The target is the bacterial crossover junction endodeoxyribonuclease RuvC.

Target sequence: MLILGIDPGTATTGYGLIQIRKNSVSGGLIADERKIFKVIDYGCLVTSNEYSMGERLKKLYHELSELLEKHKPDVLAIEQIFFFSNAKTVMSVGQAKGIAMLVAAQKNIQIYEYTPLQIKLELTNYGRAKKPEVQKRVKQILGISALKKDKTKKFKDGYHFDDAADALAVAVCHSYKNGGLKKIHPHAKIAKKKTEQSRPKERRKDG

Starting minibinder sequence: NPSEIKRTLEEALELAKKTDDLEEAVLYAEKGMEYFVREFRKSLSNGGSEEELKEMVLIFFEFLMQMSEFLEKMAKKQ

Co-folded model of the target and the binder:
């Protein structure tokens, strides 16, 4: 199953594309999450703030259409809009979400929405986990190296990796919620101390 | 029906403009998007013409731009 996660934003929309391997999906317990998931692609769709709002939406629509046409994911997983302190962020997220929903509908791709709480719980077992904690957990699950938080470059060079990591988190959340996977990451404080030595030896350090 | 979709999205925008609560206004924006996607999927399933689907897309873009402009002004006024 190929899952496209989206972290919507008008200026920057994060995307993460993961594949769940068939031999690991049948509700079996998996000791090494890095053997369940194959990262196919991730990055950001970036629009200049020099463009008008209409031009940015049109560009985002075009780029998302190309992304979906290239990869043909089975599922689009997107973070549900959740209001809080910053109306500019809410507007940017809402527009990008609307475009992503439109493009998925055009391609007849099933959309799943997840709240920030659902994503945090599935990734960390903590409903109050902060964004850096979720991003750290995503990198561990997927075997991706820690990248600098540098929003001036594209994803392969650490550019906008935070947005891509958030998008990958949504895709992983979908995998556990609707992908038939059972969580193998216990509560962070206890699990970190216990599972360190039970973890299979693995050299998928990125870097 | 593009005309009906346009009217319904315009109503969602007008409802958003009647409130002083940004969270409530965002709710109308979300409802408008959900309504559009539902109607768009329905048109695709019923073999809607390419012309009709393109018109629906343009209506949706206008809604997103108008709603975004309004929400931005609302946030700045506080």
């Amino acid at each position: 199953m190929l899952i496209l996660g989206i972290d919507p934003g008008t200026a920057t929309t994060g995307y993460g594309l993961i594949q769940i391997r068939k031999n690991s999906v049948s509700g079996g317990l998996i000791a090494d999450e890095r053997k369940i998931f194959k990262v196919i692609d991730y990055g950001c769709l970036v629009t200049s703030n020099e463009y008008s709002m209409g031009e940015r939406l049109k560009k985002l629509y075009h780029e998302l259409s190309e992304l979906l046409e290239k990869h043909k994911p089975d599922v689009l997983a997107i973070e549900q809009i959740f209001f809080f302190s910053n109306a500019k962020t809410v507007m940017s997220v809402g527009q990008a979400k609307g475009i992503a929903m439109l493009v998925a509908a055009q391609k007849n791709i099933q959309i799943y929405e997840y709240t920030p709480l659902q994503i945090k719980l599935e990734l960390t077992n903590y409903g109050r986990a902060k964004k850096p904690e979720v991003q750290k957990r995503v990198k561990q699950i997927l075997g991706i190296s820690a990248l600098k938080k540098d929003k001036t470059k594209k994803f392969k060079d650490g550019y906008h990796f935070d947005d891509a990591a958030d998008a990958l988190a949504v895709a992983v959340c979908h995998s556990y919620k609707n992908g038939g996977l059972k969580k193998i990451h216990p509560h962070a404080k206890i699990a970190k101390k216990k599972t360190e030595q039970s973890r299979p030896k693995e050299r998928r350090k990125d870097g | 029906n593009p005309s009906e979709i346009k009217r319904t999205l315009e109503e969602a925008l007008e409802l958003a403009k009647k409130t002083d609560d940004l969270e409530e206004a965002v709710l109308y924006a979300e409802k408008g998007m959900e309504y559009f996607v539902r109607e768009f999927r329905k048109s695709l399933s019923n073999g809607g013409s390419e012309e009709e689907l393109k018109e629906m897309v343009l209506i949706f873009f206008e809604f997103l731009m108008q709603m975004s402009e309004f929400l931005e002004k609302m946030a700045k006024k506080q």

All structures and binding outcomes here are computed predictions, and none comes from an experiment.

We begin with Arg41→Val + Phe60→Asn in the binder, and predicted affinity decreases. In the parent sequence, the best design so far, Arg41 rests against the target's Ala105 and hydrogen-bonds to the backbone of Ile109, while Phe60 covers its Gly98 and Leu102. The variant cannot be placed reliably. Valine cannot form that hydrogen bond and asparagine is a poor partner for a nonpolar surface, so either could be responsible.

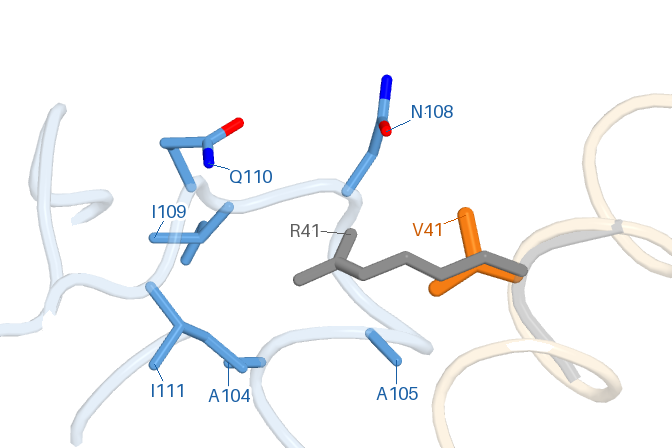
Arg41→Val overlaid on the parent's pose near target Ala105 and Ile109, with the old side chain gray, the new one orange and target residues blue. Only one of the repeated predictions is pictured each time, with dashes for its possible hydrogen bonds; only those that persist from model to model count as bonds in the text.

Val37→Glu + Phe40→Met ranks lower than the parent sequence. Both positions are on the binder's second helix, where Val37 meets the target's Met101 and Phe40 lies across its Leu102, Ala105 and Gln106. With no dependable structure for the variant, we can only suspect the charge added beside Met101, the lost ring, or both.

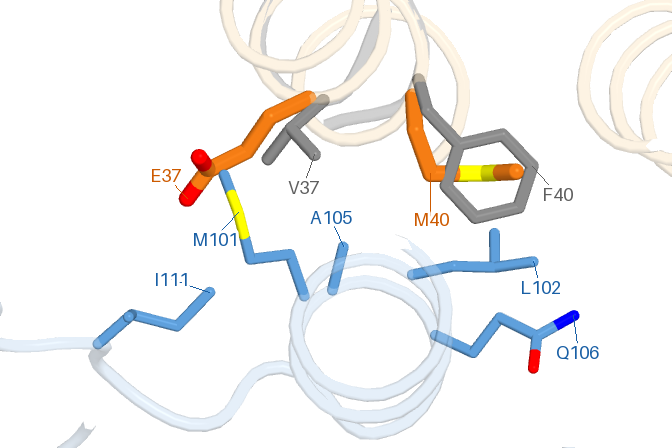
Val37→Glu + Phe40→Met overlaid on the parent's pose, with target Met101, Leu102, Ala105 and Gln106.

Phe40→Tyr is expected to enhance affinity. The ring stays against the target's Ala105 and Gln106 but leaves Leu102. Elsewhere, binder Val26 gains target Phe84, while binder Glu23 and Glu30 lose Phe83 and Ile81, respectively. A ring with a polar tip may suit a spot next to glutamine, though no new hydrogen bond appears. This variant becomes the parent sequence.

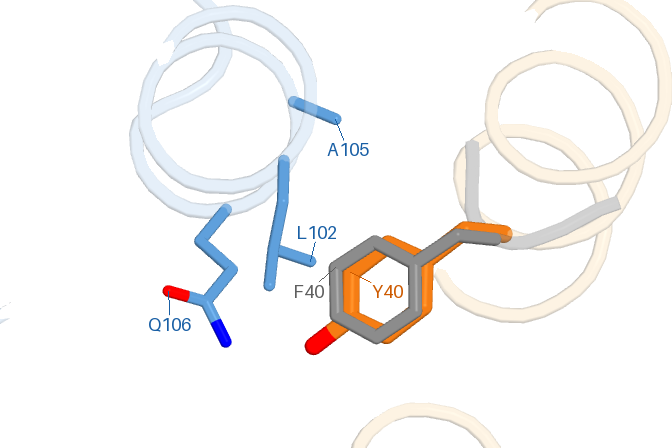
Phe40→Tyr beside target Leu102, Ala105 and Gln106.

Phe61→Arg gives a poorer predicted binder. From the binder's third helix, Phe61 nestles among the target's Tyr61, Ile99 and Leu102. The variant's binding mode is uncertain, but burying a charge in such a hydrophobic patch is likely to be costly.

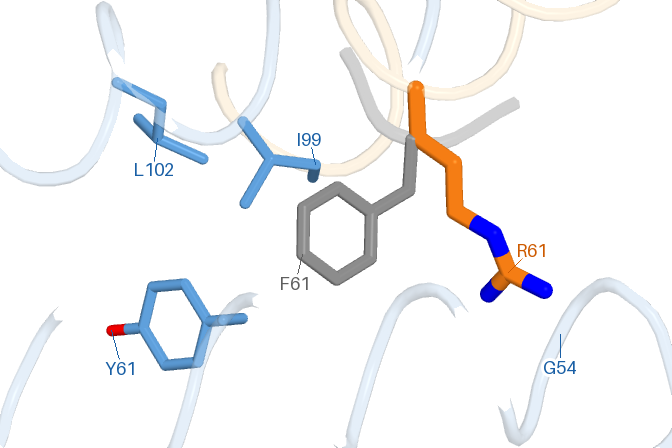
Phe61→Arg among target Tyr61, Ile99 and Leu102.

With Leu64→Pro + Met65→Phe, predicted affinity decreases sharply. The parent's Leu64 sits against target Gly98 and Ile99, and its Met65 against target Met53 and Gly54. No trustworthy complex emerges. Proline may disrupt the third helix, and a rigid phenylalanine may not fit where flexible methionine does.

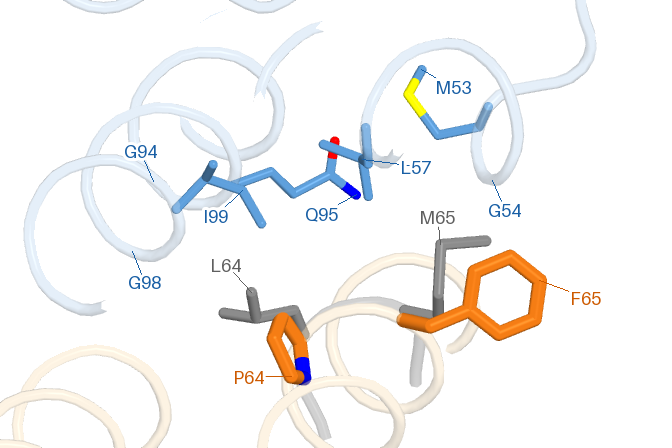
Leu64→Pro + Met65→Phe with target Met53, Gly54, Gly98 and Ile99.

Glu72→Lys + Met74→Lys leaves predicted affinity essentially unchanged. Lys72 leans on the target's Met91 as glutamate does, and position 74 has no persistent partner either way. Binder Val26 loses target Phe84. Charge seems to matter little at these positions, and we keep the parent sequence.

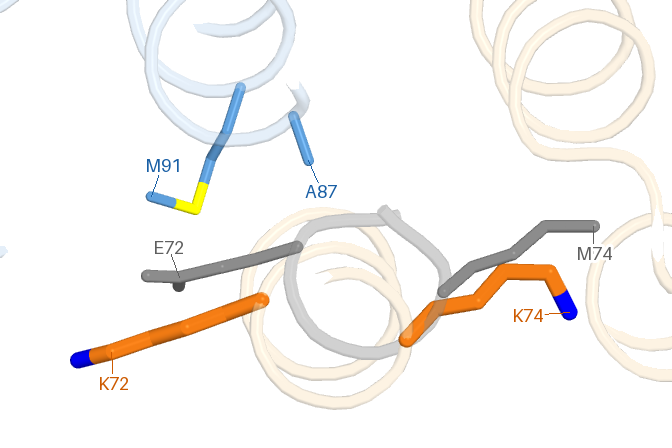
Glu72→Lys + Met74→Lys near target Ala87 and Met91.

Phe60→Leu is computed to be strongly unfavorable. The parent's ring lies over target Gly98 and Leu102, and with leucine the binder finds no convincing placement. Hydrophobicity alone is evidently not enough. Glycine leaves an open patch on the target's helix, which a broad, flat ring probably covers better than a branched chain.

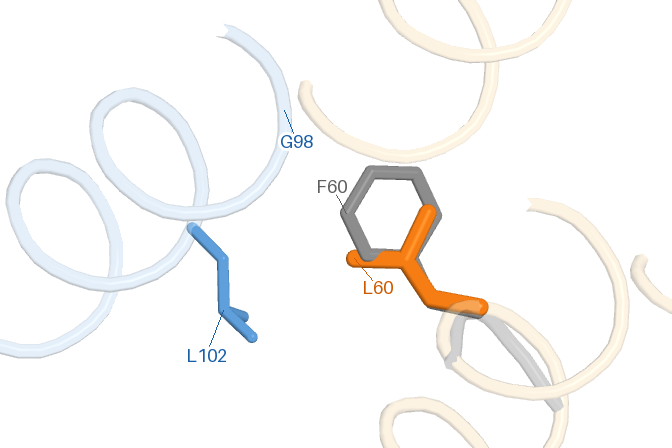
Phe60→Leu overlaid on the parent's pose, with target Gly98 and Leu102.

For Tyr40→Arg + Phe61→Ala, predicted affinity decreases. This removes the ring beside target Ala105 and Gln106, along with the ring among target Tyr61, Ile99 and Leu102. The resulting complex is too uncertain to read. Alanine would leave a gap and arginine brings a charge, but we cannot separate their effects.

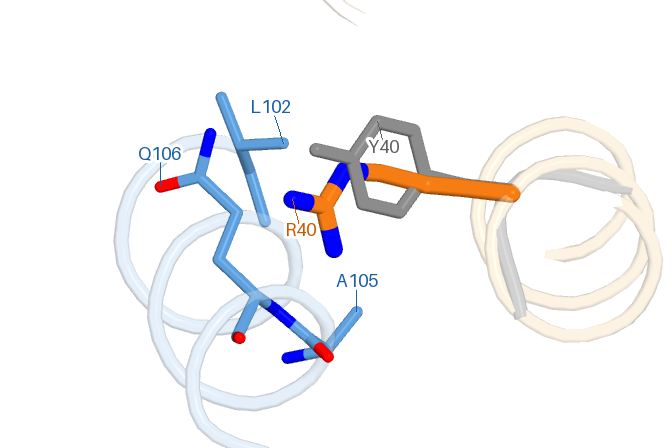
Tyr40→Arg overlaid on the parent's pose, with target Leu102, Ala105 and Gln106.

Val26→Ala + Glu30→Asp ranks higher. Ala26 only grazes the target's Phe84, where valine makes fuller contact, and Asp30 preserves glutamate's salt bridge to target Lys97. On the third helix, binder Leu64 gains target Leu57. Shorter side chains may let the binder settle differently, although neither substitution can be credited alone. Both enter the parent sequence.

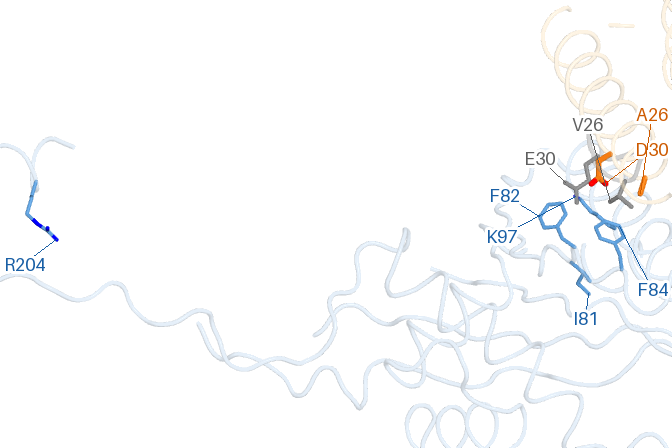
Val26→Ala + Glu30→Asp with target Phe82, Phe84 and Lys97.

Glu34→Lys + Leu64→Asn is expected to reduce affinity greatly. Glu34 sits near the target's like-charged Glu113, and Lys34 trades that for a like-charged neighbor in target Lys97. Leu64 fits against target Leu57, Gly98 and Ile99, whereas Asn64 merely brushes Leu57 and Gln95. The lost hydrophobic packing is a plausible cause, though this pair does not isolate it.

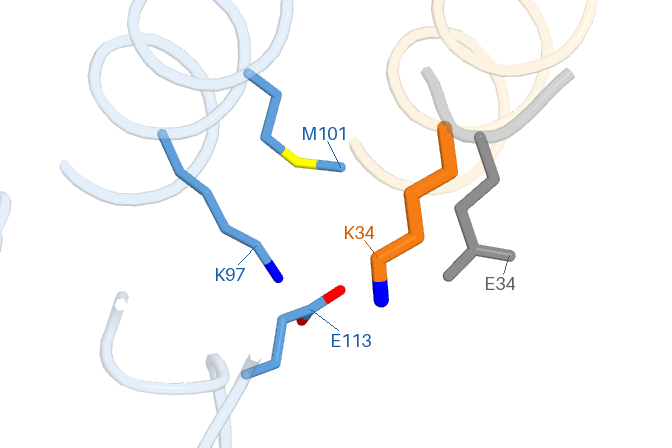
Glu34→Lys near target Lys97, Met101 and Glu113.

Leu44→Phe makes a much poorer predicted binder. Leucine has only a glancing contact with target Ala105 and Gln106, and phenylalanine has no lasting contact at all. So small a change in contacts does not explain so large a drop.

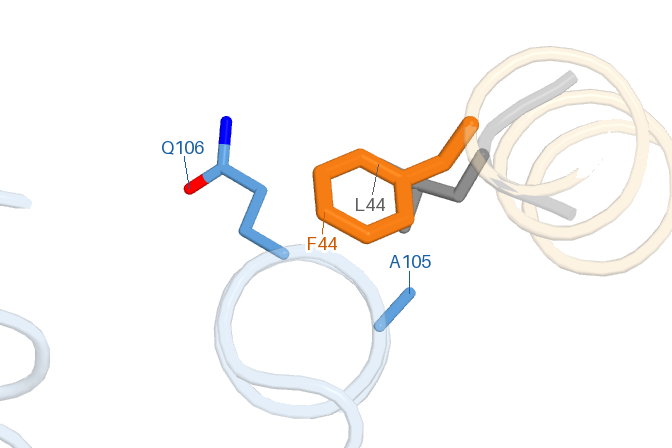
Leu44→Phe near target Ala105 and Gln106.

Phe60→Val + Phe61→Leu ranks far lower. Both smaller side chains still reach the target's Leu102, but position 60 loses its Gly98, and position 61 loses its Lys58, Tyr61 and Ile99. Binder Leu64 also lets go of target Ile99, while binder Val57 gains target Gln106. The aliphatic pair apparently cannot fill the space that the rings occupy.

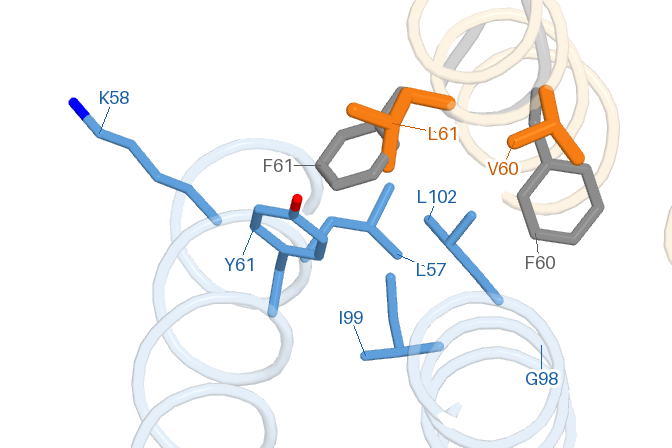
Phe60→Val + Phe61→Leu with target Lys58, Tyr61, Gly98, Ile99 and Leu102.

With Leu71→Phe, predicted affinity increases. In the current parent, Leu71 has no consistent target contact, whereas phenylalanine reaches the target's Ala87, Val90 and Met91. Binder Leu22 gains target Asn86 and Val90, and Leu64 gains a backbone hydrogen bond to target Gln95, although binder Met33 loses target Gly98 and Leu64 loses target Leu57. The larger ring seems to bridge a gap to a nonpolar surface, and it joins the parent sequence.

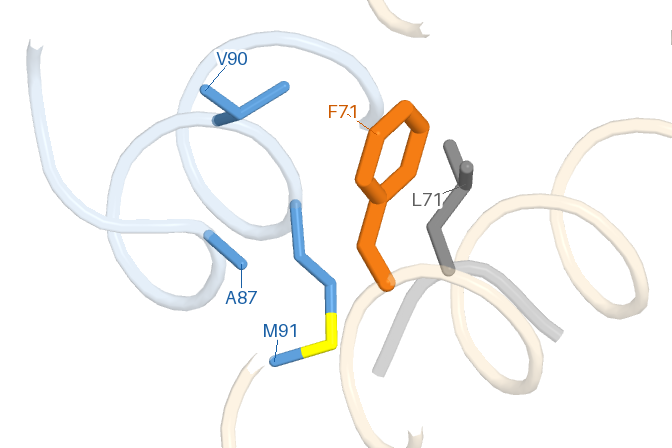
Leu71→Phe beside target Ala87, Val90 and Met91.

Leu22→Tyr + Leu64→Phe is computed to be highly unfavorable. Tyr22 hydrogen-bonds to the backbone of the target's Ser85 and Asn86 and stays against Ala87, but gives up leucine's contact with Val90. Phe64 lies along target Gly94, Gln95 and Gly98, losing Ile99 and the backbone hydrogen bond to Gln95. Either ring may be too bulky for its site, and the new hydrogen bonds do not compensate.

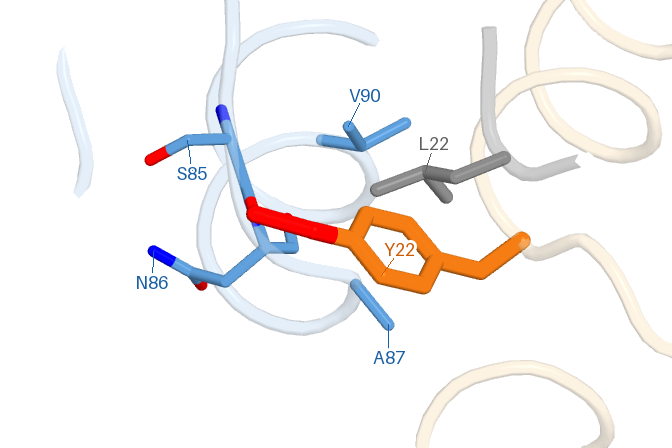
Leu22→Tyr with target Ser85, Asn86, Ala87 and Val90.

Glu23→Asn + Glu34→Lys is a better predicted binder. Glu23 hardly reaches the target's Phe82 and Phe84, while Asn23 rests on its Phe83 and hydrogen-bonds to the Phe84 backbone. Lys34 remains near target Lys97, but here it forms a salt bridge with Glu113 and lies along Met101. Binder Leu22 also gains target Phe84. Either substitution could drive the gain, and both pass into the parent sequence. Since Lys34 is accommodated here, Asn64 looks the likelier cause of the earlier drop.

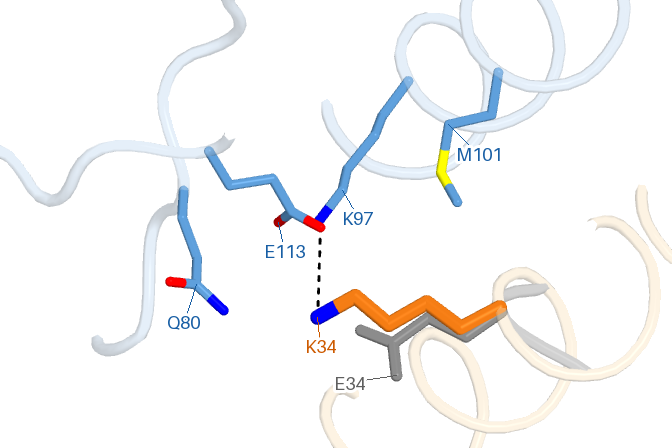
Glu34→Lys with target Lys97, Met101 and Glu113.

Tyr40→Glu is expected to reduce affinity substantially. Glutamate touches the same target residues as tyrosine, Ala105 and Gln106, so the contacts alone do not explain the result. Presumably a charged chain is a poor replacement for a broad ring here, which fits the other variants lacking an aromatic residue at position 40.

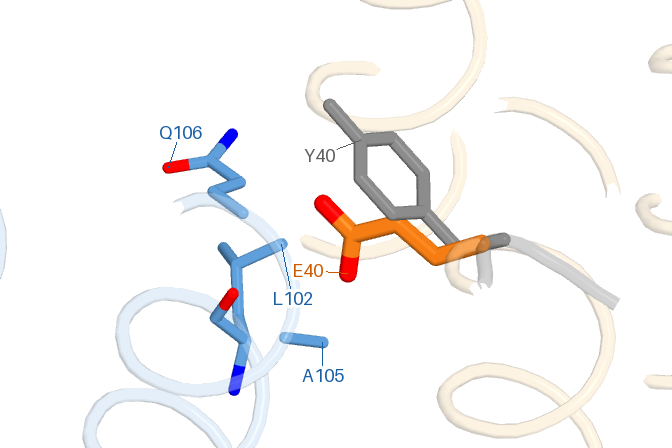
Tyr40→Glu beside target Leu102, Ala105 and Gln106.

The best design overall carries Glu23→Asn + Val26→Ala + Glu30→Asp + Glu34→Lys + Phe40→Tyr + Leu71→Phe. It ranks far higher than the starting design, and its interface is predicted with confidence.

Final sequence: NPSEIKRTLEEALELAKKTDDLNEAALYADKGMKYFVREYRKSLSNGGSEEELKEMVLIFFEFLMQMSEFFEKMAKKQ

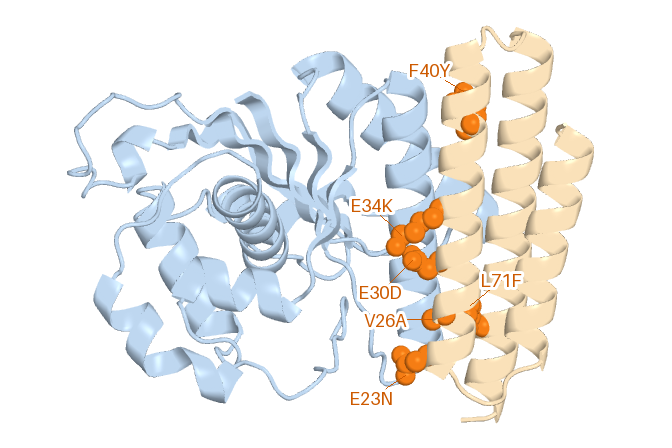
The final complex, with the target pale blue, the binder pale orange and the side chains that differ from the start shown as orange spheres.

So what does RuvC want from a binder? The predictions favor a hydrophobic face laid along the target helix that runs from Ala87 to Gln106, with aromatic rings at particular points. These are the binder's Phe60 over target Gly98 and Leu102, Phe61 among target Tyr61, Ile99 and Leu102, Tyr40 against target Ala105 and Gln106, and Phe71 against target Ala87 and Val90. Leucine appears to suit binder positions 22 and 64, though both are tested only alongside other substitutions.

Around that core, the favored design has polar side chains with specific partners. Its Asn23 and Arg41 hydrogen-bond to the target backbone at Phe84 and Ile109, its Asp30 pairs with target Lys97, and its Lys34 pairs with target Glu113. A small alanine serves at position 26. The evidence for these choices also comes from combined substitutions.

The predictions argue against charge at binder positions 40 and 61, smaller side chains at 60 and 61, and phenylalanine at 44. Proline, asparagine and phenylalanine at 64 all belong to variants that rank far lower, so the safer choice there is to keep leucine.